# Editing a nanobody against a MerR family regulator

The target is a MerR family transcriptional regulator from Actinomycetota.

Target sequence, possibly a single domain: MADDHGDRRRGRDGAVYVISVAAELAGMHPQTLRAYERSGLVSPERSSGNVRRYSDADVERLHQIQDLTSQGLNLIGVKMVLELRGRLAAAQQRIARLESELERMADRLRDEVAAAHREHRHELVPVSRGAIEIWRKYDR

Starting nanobody, numbered sequentially: QVQLVESGGGLVQAGGSLRLSCAASGFTVRLADMYWYRQAPGKEREWVAAILAGGDITEYADSVKGRFTISRDNAKNTVYLQMNSLKPEDTAVYYCYVYRGSPYWGQGTQVTVSA

Here is the predicted structure of the unmutated complex.
Amino acid sequence: MADDHGDRRRGRDGAVYVISVAAELAGMHPQTLRAYERSGLVSPERSSGNVRRYSDADVERLHQIQDLTSQGLNLIGVKMVLELRGRLAAAQQRIARLESELERMADRLRDEVAAAHREHRHELVPVSRGAIEIWRKYDR
Amino acid sequence: QVQLVESGGGLVQAGGSLRLSCAASGFTVRLADMYWYRQAPGKEREWVAAILAGGDITEYADSVKGRFTISRDNAKNTVYLQMNSLKPEDTAVYYCYVYRGSPYWGQGTQVTVSA
Repeated sequence: MADDHGDRRRGRDGAVYVISVAAELAGMHPQTLRAYERSGLVSPERSSGNVRRYSDADVERLHQIQDLTSQGLNLIGVKMVLELRGRLAAAQQRIARLESELERMADRLRDEVAAAHREHRHELVPVSRGAIEIWRKYDR
Repeated sequence: QVQLVESGGGLVQAGGSLRLSCAASGFTVRLADMYWYRQAPGKEREWVAAILAGGDITEYADSVKGRFTISRDNAKNTVYLQMNSLKPEDTAVYYCYVYRGSPYWGQGTQVTVSA
């Protein structure tokens, strides 16, 4: 099976890093990473054996925390912003799916109308004395 | 740009005290996780203490807990390490550290604790 993440590697294989590696990737010490976990800012998964495992998304979240604190937010504010960003992303994704569905429905309707216009031309078999074609208007 | 300058090291007798300073420029110390590390001769650099961005949360290595205190002074944009009850095994070069997109280290300050 192709394993290309494309542009994204988040959320698929999930938690691959032990705490020491995740902390190194984020430029912090494992004890401070545990402090962020206790504060509810990161929630690593547990593997078999109850070992904390951090994903690429978790490491990105640690960088986002650092960026937001550098802008002056306290940790409560950081938590709120990250939650709102997640909700916004989910809403945008839902909108894109609905817009795609609407486009497909519009395309299907257009095809049905076109097919109906073609059938009307075939159904206009002359009954008077020969072939008579009725002008079809475009637009509706 | 980000710069860290440590000071306050020196020679002290066992049981004595020292206060190290880390003057920062290029960022606000209150808004970053700030760290102290140390490196004894022939050993790898080890973590000593941390103070988290925006807050009161501090963390310490087990070997220094109860003896060392990390703090900061926002007006001076400076982080401190108060070292009490010093032992010969605390002898090391002490480094200030911050991560701001990449790691930044100071040049270090020597602390020597004589028996």

All structures and binding effects here are computed predictions, not laboratory measurements.

## Asparagine in place of Tyr35, valine in place of Tyr99

The binder's Tyr35 hydrogen-bonds to target His29 and Thr32, while its Tyr99 lies against target Ala26, Gly27, His63 and Gln66. Can smaller residues do their jobs?

The pair is predicted to weaken binding sharply, leaving no reliable pose. At least one tyrosine probably matters.

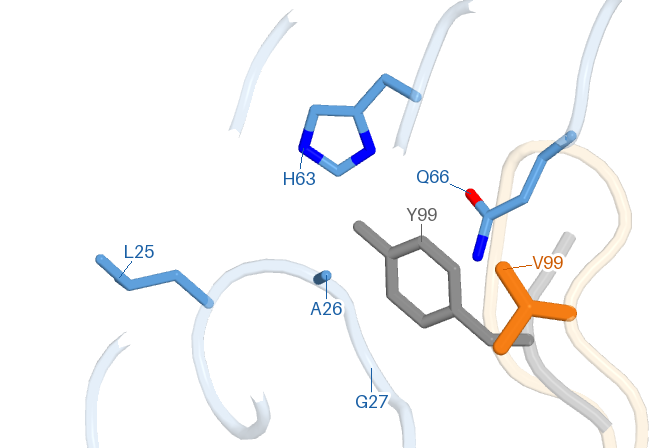
Valine (orange) in place of Tyr99 (gray), with target Ala26, Gly27, His63 and Gln66 (blue). The close-ups each come from a single predicted structure, whose polar contacts are dashed; the text counts only contacts that most of the models share.

## Asparagine in place of Glu59, valine in place of Tyr99

The binder's Glu59 forms a salt bridge with target Arg38. What if it loses its charge alongside the same valine edit?

Again, predicted binding is far weaker and the placement uncertain. Suspicion falls on the shared valine, though neither step isolates it.

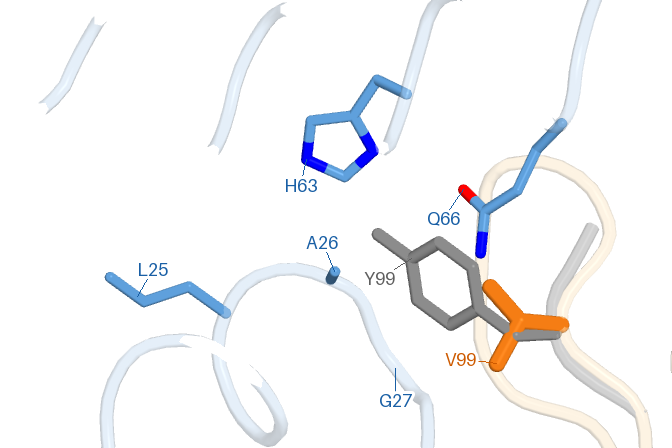
Valine in place of Tyr99, overlaid on the earlier pose near target Ala26 and Gly27.

## Tyrosine in place of Ala32, lysine in place of Pro103

Neither original binder residue touches the target steadily. Does longer reach make a difference?

Together, the edits are predicted to strengthen binding, and both enter the current lead. Tyr32 rests on target Ser70, and the positive Lys103 pairs with target Glu24. Either contact could explain the gain.

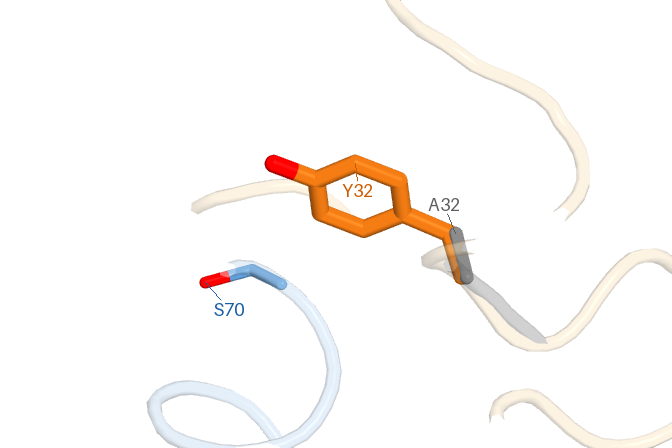
Tyrosine in place of Ala32, beside target Ser70.

## Tryptophan in place of Tyr97

The binder's Tyr97 hydrogen-bonds to the backbone of target Gly27. Would a larger ring serve?

Modelled binding weakens greatly, and no dependable pose emerges. Tryptophan lacks the hydroxyl and may be too broad for this spot.

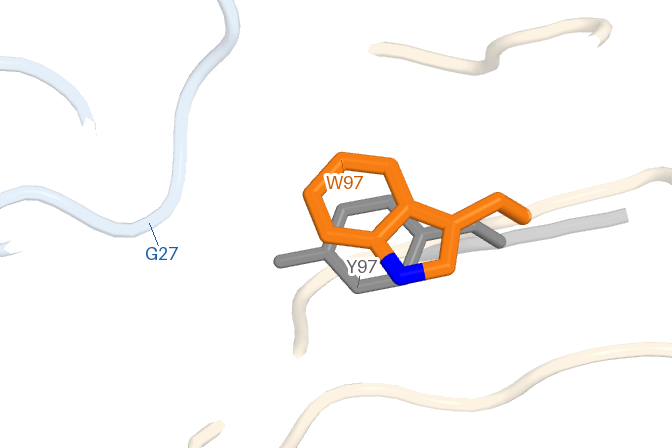
Tryptophan in place of Tyr97, beside target Gly27.

## Glutamine in place of both Glu59 and Tyr99

The binder's Glu59 meets target Gln31, Ala35 and Arg38, and its Tyr99 meets target Ala26, Gly27 and Gln66. Can neutral amides stand in?

They are predicted to weaken binding severely, with the complex unresolved. The lost charge, the lost ring or both could be responsible.

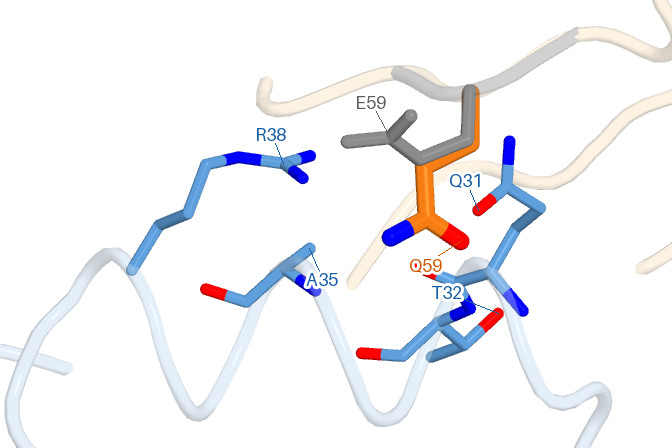
Glutamine in place of Glu59, overlaid on the earlier pose near target Gln31 and Arg38.

## Asparagine in place of Leu31

The binder's Leu31 touches target Ser70 and makes a backbone hydrogen bond with target Thr69. How does a polar residue fare here?

Predicted binding strengthens, so Asn31 joins the current lead. It keeps those contacts and adds a hydrogen bond to Ser70's backbone, suggesting that an amide suits this polar patch. Nearby, binder Arg30 gains a bond to target Gly72, while binder Gly54 loses one to target Leu75.

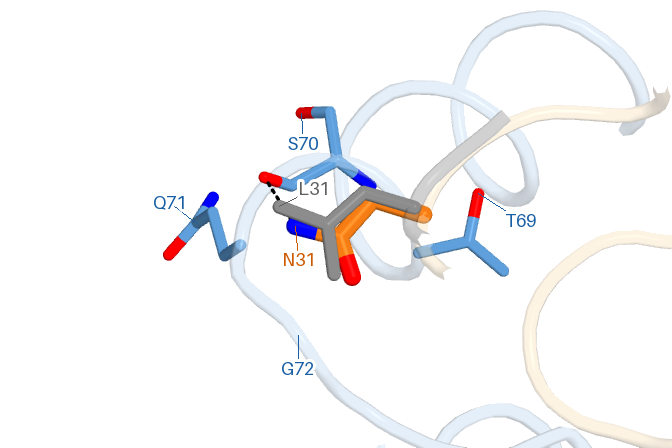
Asparagine in place of Leu31, with target Thr69 and Ser70.

## Tyrosine in place of Ala53, leucine in place of Ile57

The binder's Ala53 sits against target Thr69, while its Ile57 only grazes target Ala35, Ser39 and Leu75. Is there packing to gain?

A large loss of binding is predicted, without a clear pose. Tyrosine may overfill alanine's space, but the leucine could also contribute.

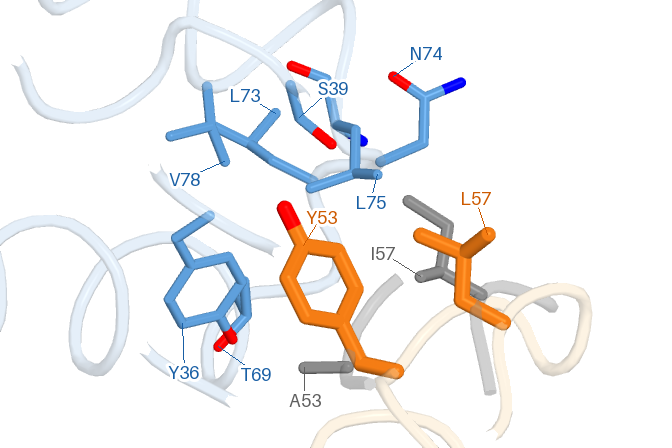
Tyrosine in place of Ala53 and leucine in place of Ile57, near target Thr69 and Leu75.

## Tyrosine in place of Leu52, methionine in place of Ala53

The binder's Leu52 nestles against target Thr32, Ala35 and Tyr36, and its Ala53 against target Thr69. What happens when both grow?

Binding is expected to weaken drastically. No trustworthy pose results, so crowding against the target's helices is only a guess.

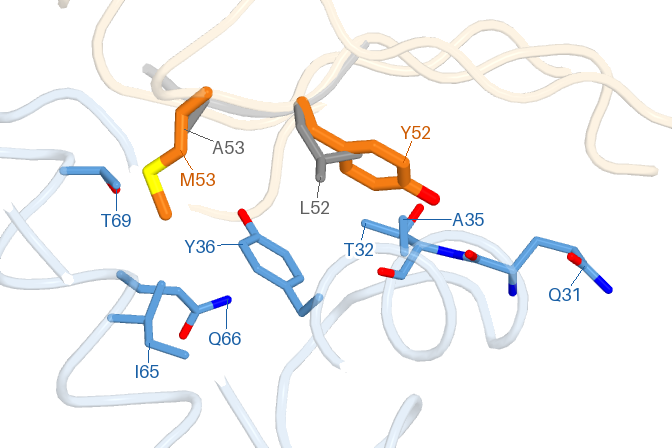
Tyrosine in place of Leu52 and methionine in place of Ala53, overlaid on the earlier pose near target Tyr36 and Thr69.

## Tyrosine in place of Leu52, methionine in place of Tyr99

This step adds a ring facing target Thr32, Ala35 and Tyr36 and removes one covering target Ala26 and Gly27. Does the trade pay?

It is predicted to weaken binding greatly, leaving the nanobody's position in doubt. Either edit might spoil a close fit.

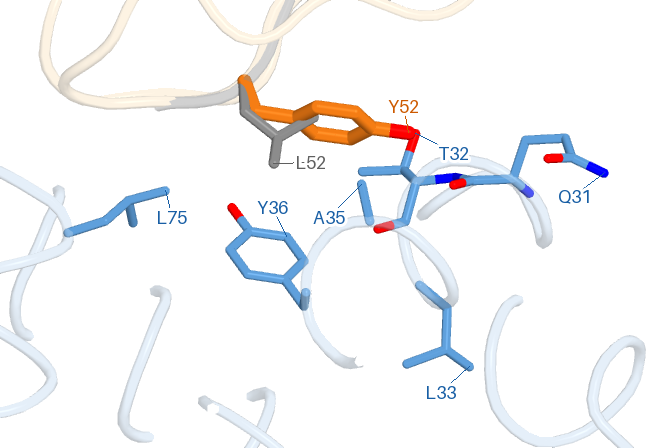
Tyrosine in place of Leu52, overlaid on the earlier pose near target Thr32 and Tyr36.

## Threonine in place of Arg30, phenylalanine in place of Leu52

The binder's Arg30 bonds to target Gly72's backbone. What if it shortens while a nonpolar ring replaces the leucine beside target Tyr36?

Computed binding falls steeply, and the pose is unreliable. Bulk at position 52 is a plausible cause, as is the lost arginine.

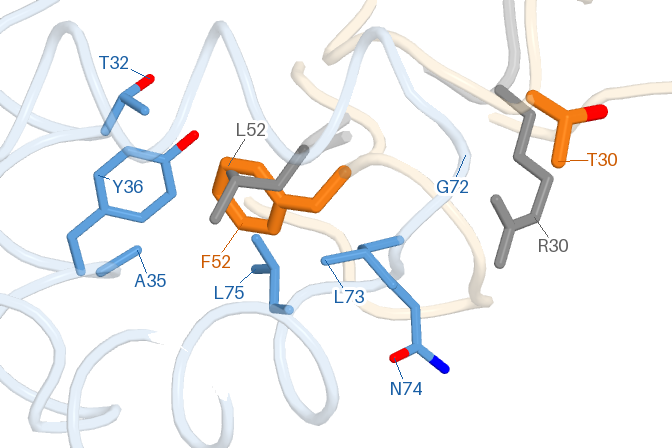
Threonine in place of Arg30 and phenylalanine in place of Leu52, with target Gly72 and Tyr36.

## Leucine in place of Tyr99

The binder's Tyr99 covers target Ala26 and Gly27. Is being hydrophobic enough?

This edit alone is predicted to weaken binding sharply, with no settled pose. A flat ring probably lies against the backbone around glycine better than a branched chain does.

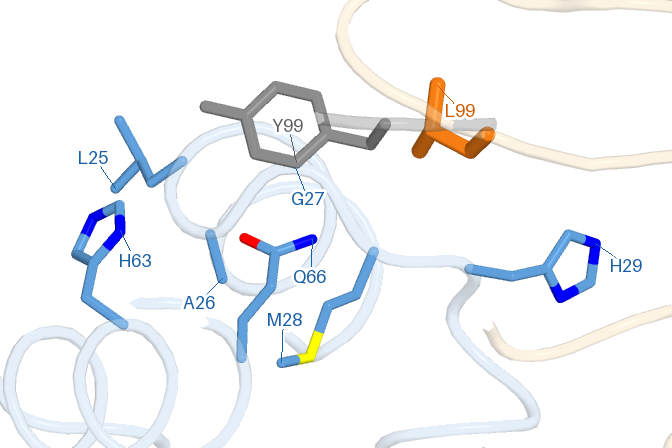
Leucine in place of Tyr99, with target Ala26 and Gly27.

## Phenylalanine in place of Leu52

With binder Arg30 retained, can phenylalanine take over leucine's contacts with target Thr32, Ala35 and Tyr36?

Much weaker binding is predicted, and no convincing complex forms. The ring alone does harm, perhaps because the target helix leaves it too little room.

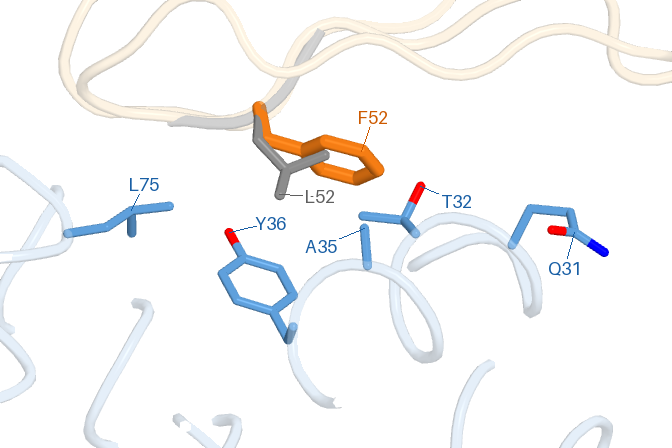
Phenylalanine in place of Leu52, overlaid on the earlier pose near target Thr32, Ala35 and Tyr36.

## Serine in place of Tyr32, glycine in place of Ala53

These binder residues touch target Ser70 and Thr69, respectively. What does trimming them do?

It is predicted to weaken binding greatly. Ser32 has no steady contact, and Gly53 merely brushes target Thr69 and Leu75. Contacts shift elsewhere too, but lost packing or a floppier loop is the likely cost.

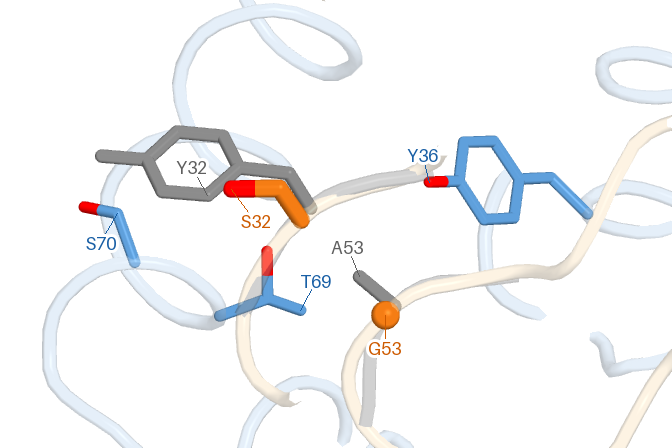
Serine in place of Tyr32 and glycine in place of Ala53, with target Thr69 and Ser70.

## Asparagine in place of Asp33, serine in place of Gly55

The binder's Asp33 touches and hydrogen-bonds to target Tyr36, while its Gly55 has no steady partner. Do such small edits register?

Predicted binding strengthens, and the current lead takes both. Asn33 keeps the hydrogen bond, Ser55 meets target Leu75, and binder Gly54 regains its backbone bond to that leucine, although contacts with target Gly72 and Ala35 are lost. Shedding an interface charge or securing the loop could each help.

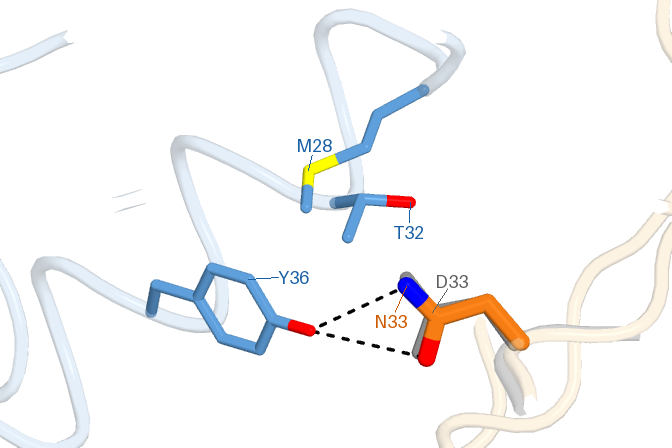
Asparagine in place of Asp33, with target Met28, Thr32 and Tyr36.

## Valine in place of Gly54, asparagine in place of Tyr97

These binder residues bond to the backbones of target Leu75 and Gly27, respectively. What follows from enlarging one and shortening the other?

The combination is predicted to weaken binding. Val54 keeps its bond and adds packing against target Leu41 and Leu75, but Asn97 loses contact, which may outweigh that gain.

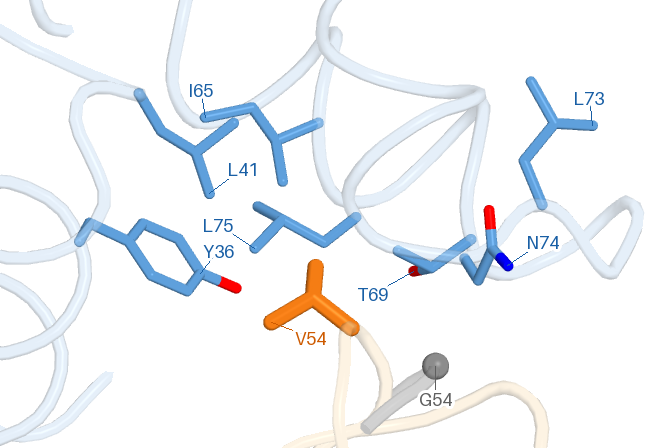
Valine in place of Gly54, with target Leu41 and Leu75.

## Threonine in place of Tyr35, tyrosine in place of Lys103

The binder's Tyr35 engages target Met28, His29 and Thr32, and its Lys103 pairs with target Glu24. Can other polar residues substitute?

Modelled binding weakens. Neither newcomer holds a steady contact, probably because threonine is too short and tyrosine lacks the charge.

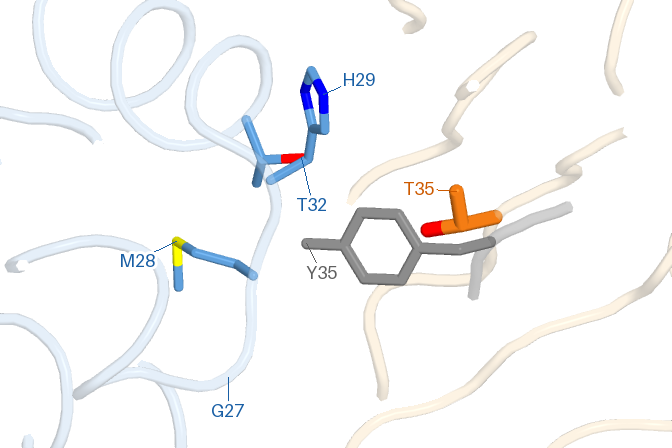
Threonine in place of Tyr35, with target Met28, His29 and Thr32.

## Lysine in place of Tyr97, phenylalanine in place of Tyr99

The binder's Tyr97 bonds to target Gly27, and its Tyr99 touches target Ala26, Gly27 and Gln66. How much do their hydroxyls matter?

Predicted binding is about unchanged, so the current lead stays. Lys97 skims Gly27 and Phe99 still rests on it, suggesting that neither hydroxyl is essential.

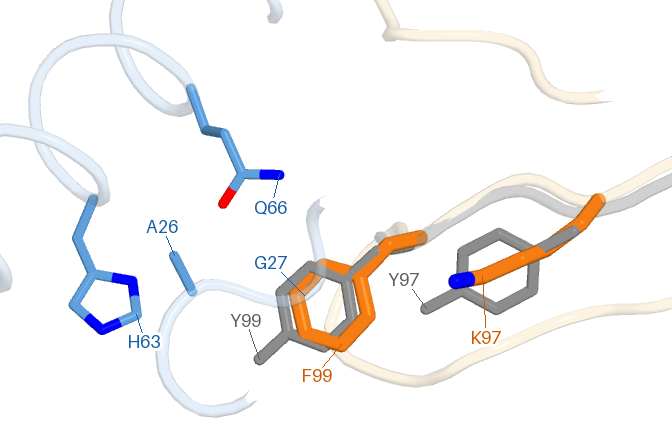
Lysine in place of Tyr97 and phenylalanine in place of Tyr99, with target Ala26 and Gly27.

## What this target wants from a binder

The best design carries Asn31, Tyr32, Asn33, Ser55 and Lys103, and is predicted to bind far more strongly than the start: QVQLVESGGGLVQAGGSLRLSCAASGFTVRNYNMYWYRQAPGKEREWVAAILAGSDITEYADSVKGRFTISRDNAKNTVYLQMNSLKPEDTAVYYCYVYRGSKYWGQGTQVTVSA

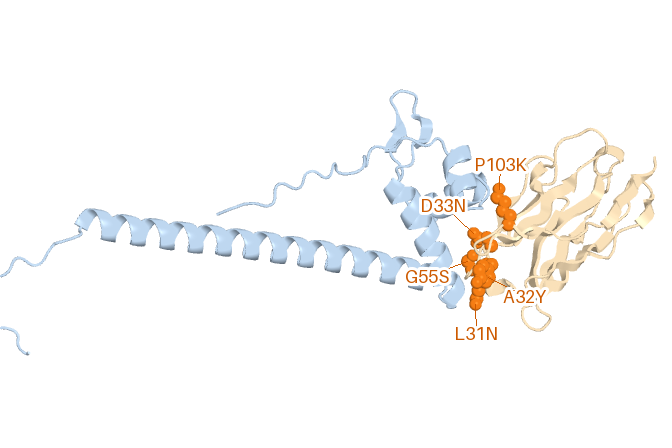
The final complex, with the target pale blue, the binder pale orange and changed side chains as orange spheres.

The predictions favor an aromatic ring at binder position 99 over target Gly27, leucine at 52 against target Thr32 and Tyr36, and asparagine at 31 beside target Ser70. Single edits support each.

Paired edits less directly favor the binder's Tyr35 at target His29 and Thr32, its Tyr32 and small Ala53 at target Ser70 and Thr69, its Asn33 at target Tyr36, and its Ser55 at target Leu75. The binder's Glu59 and Lys103 supply opposite charges for target Arg38 and Glu24.

On the binder, the predictions argue against rings at 52, tryptophan at 97 and nonaromatic residues at 99, and more tentatively against resizing Ala53 or giving up either salt bridge.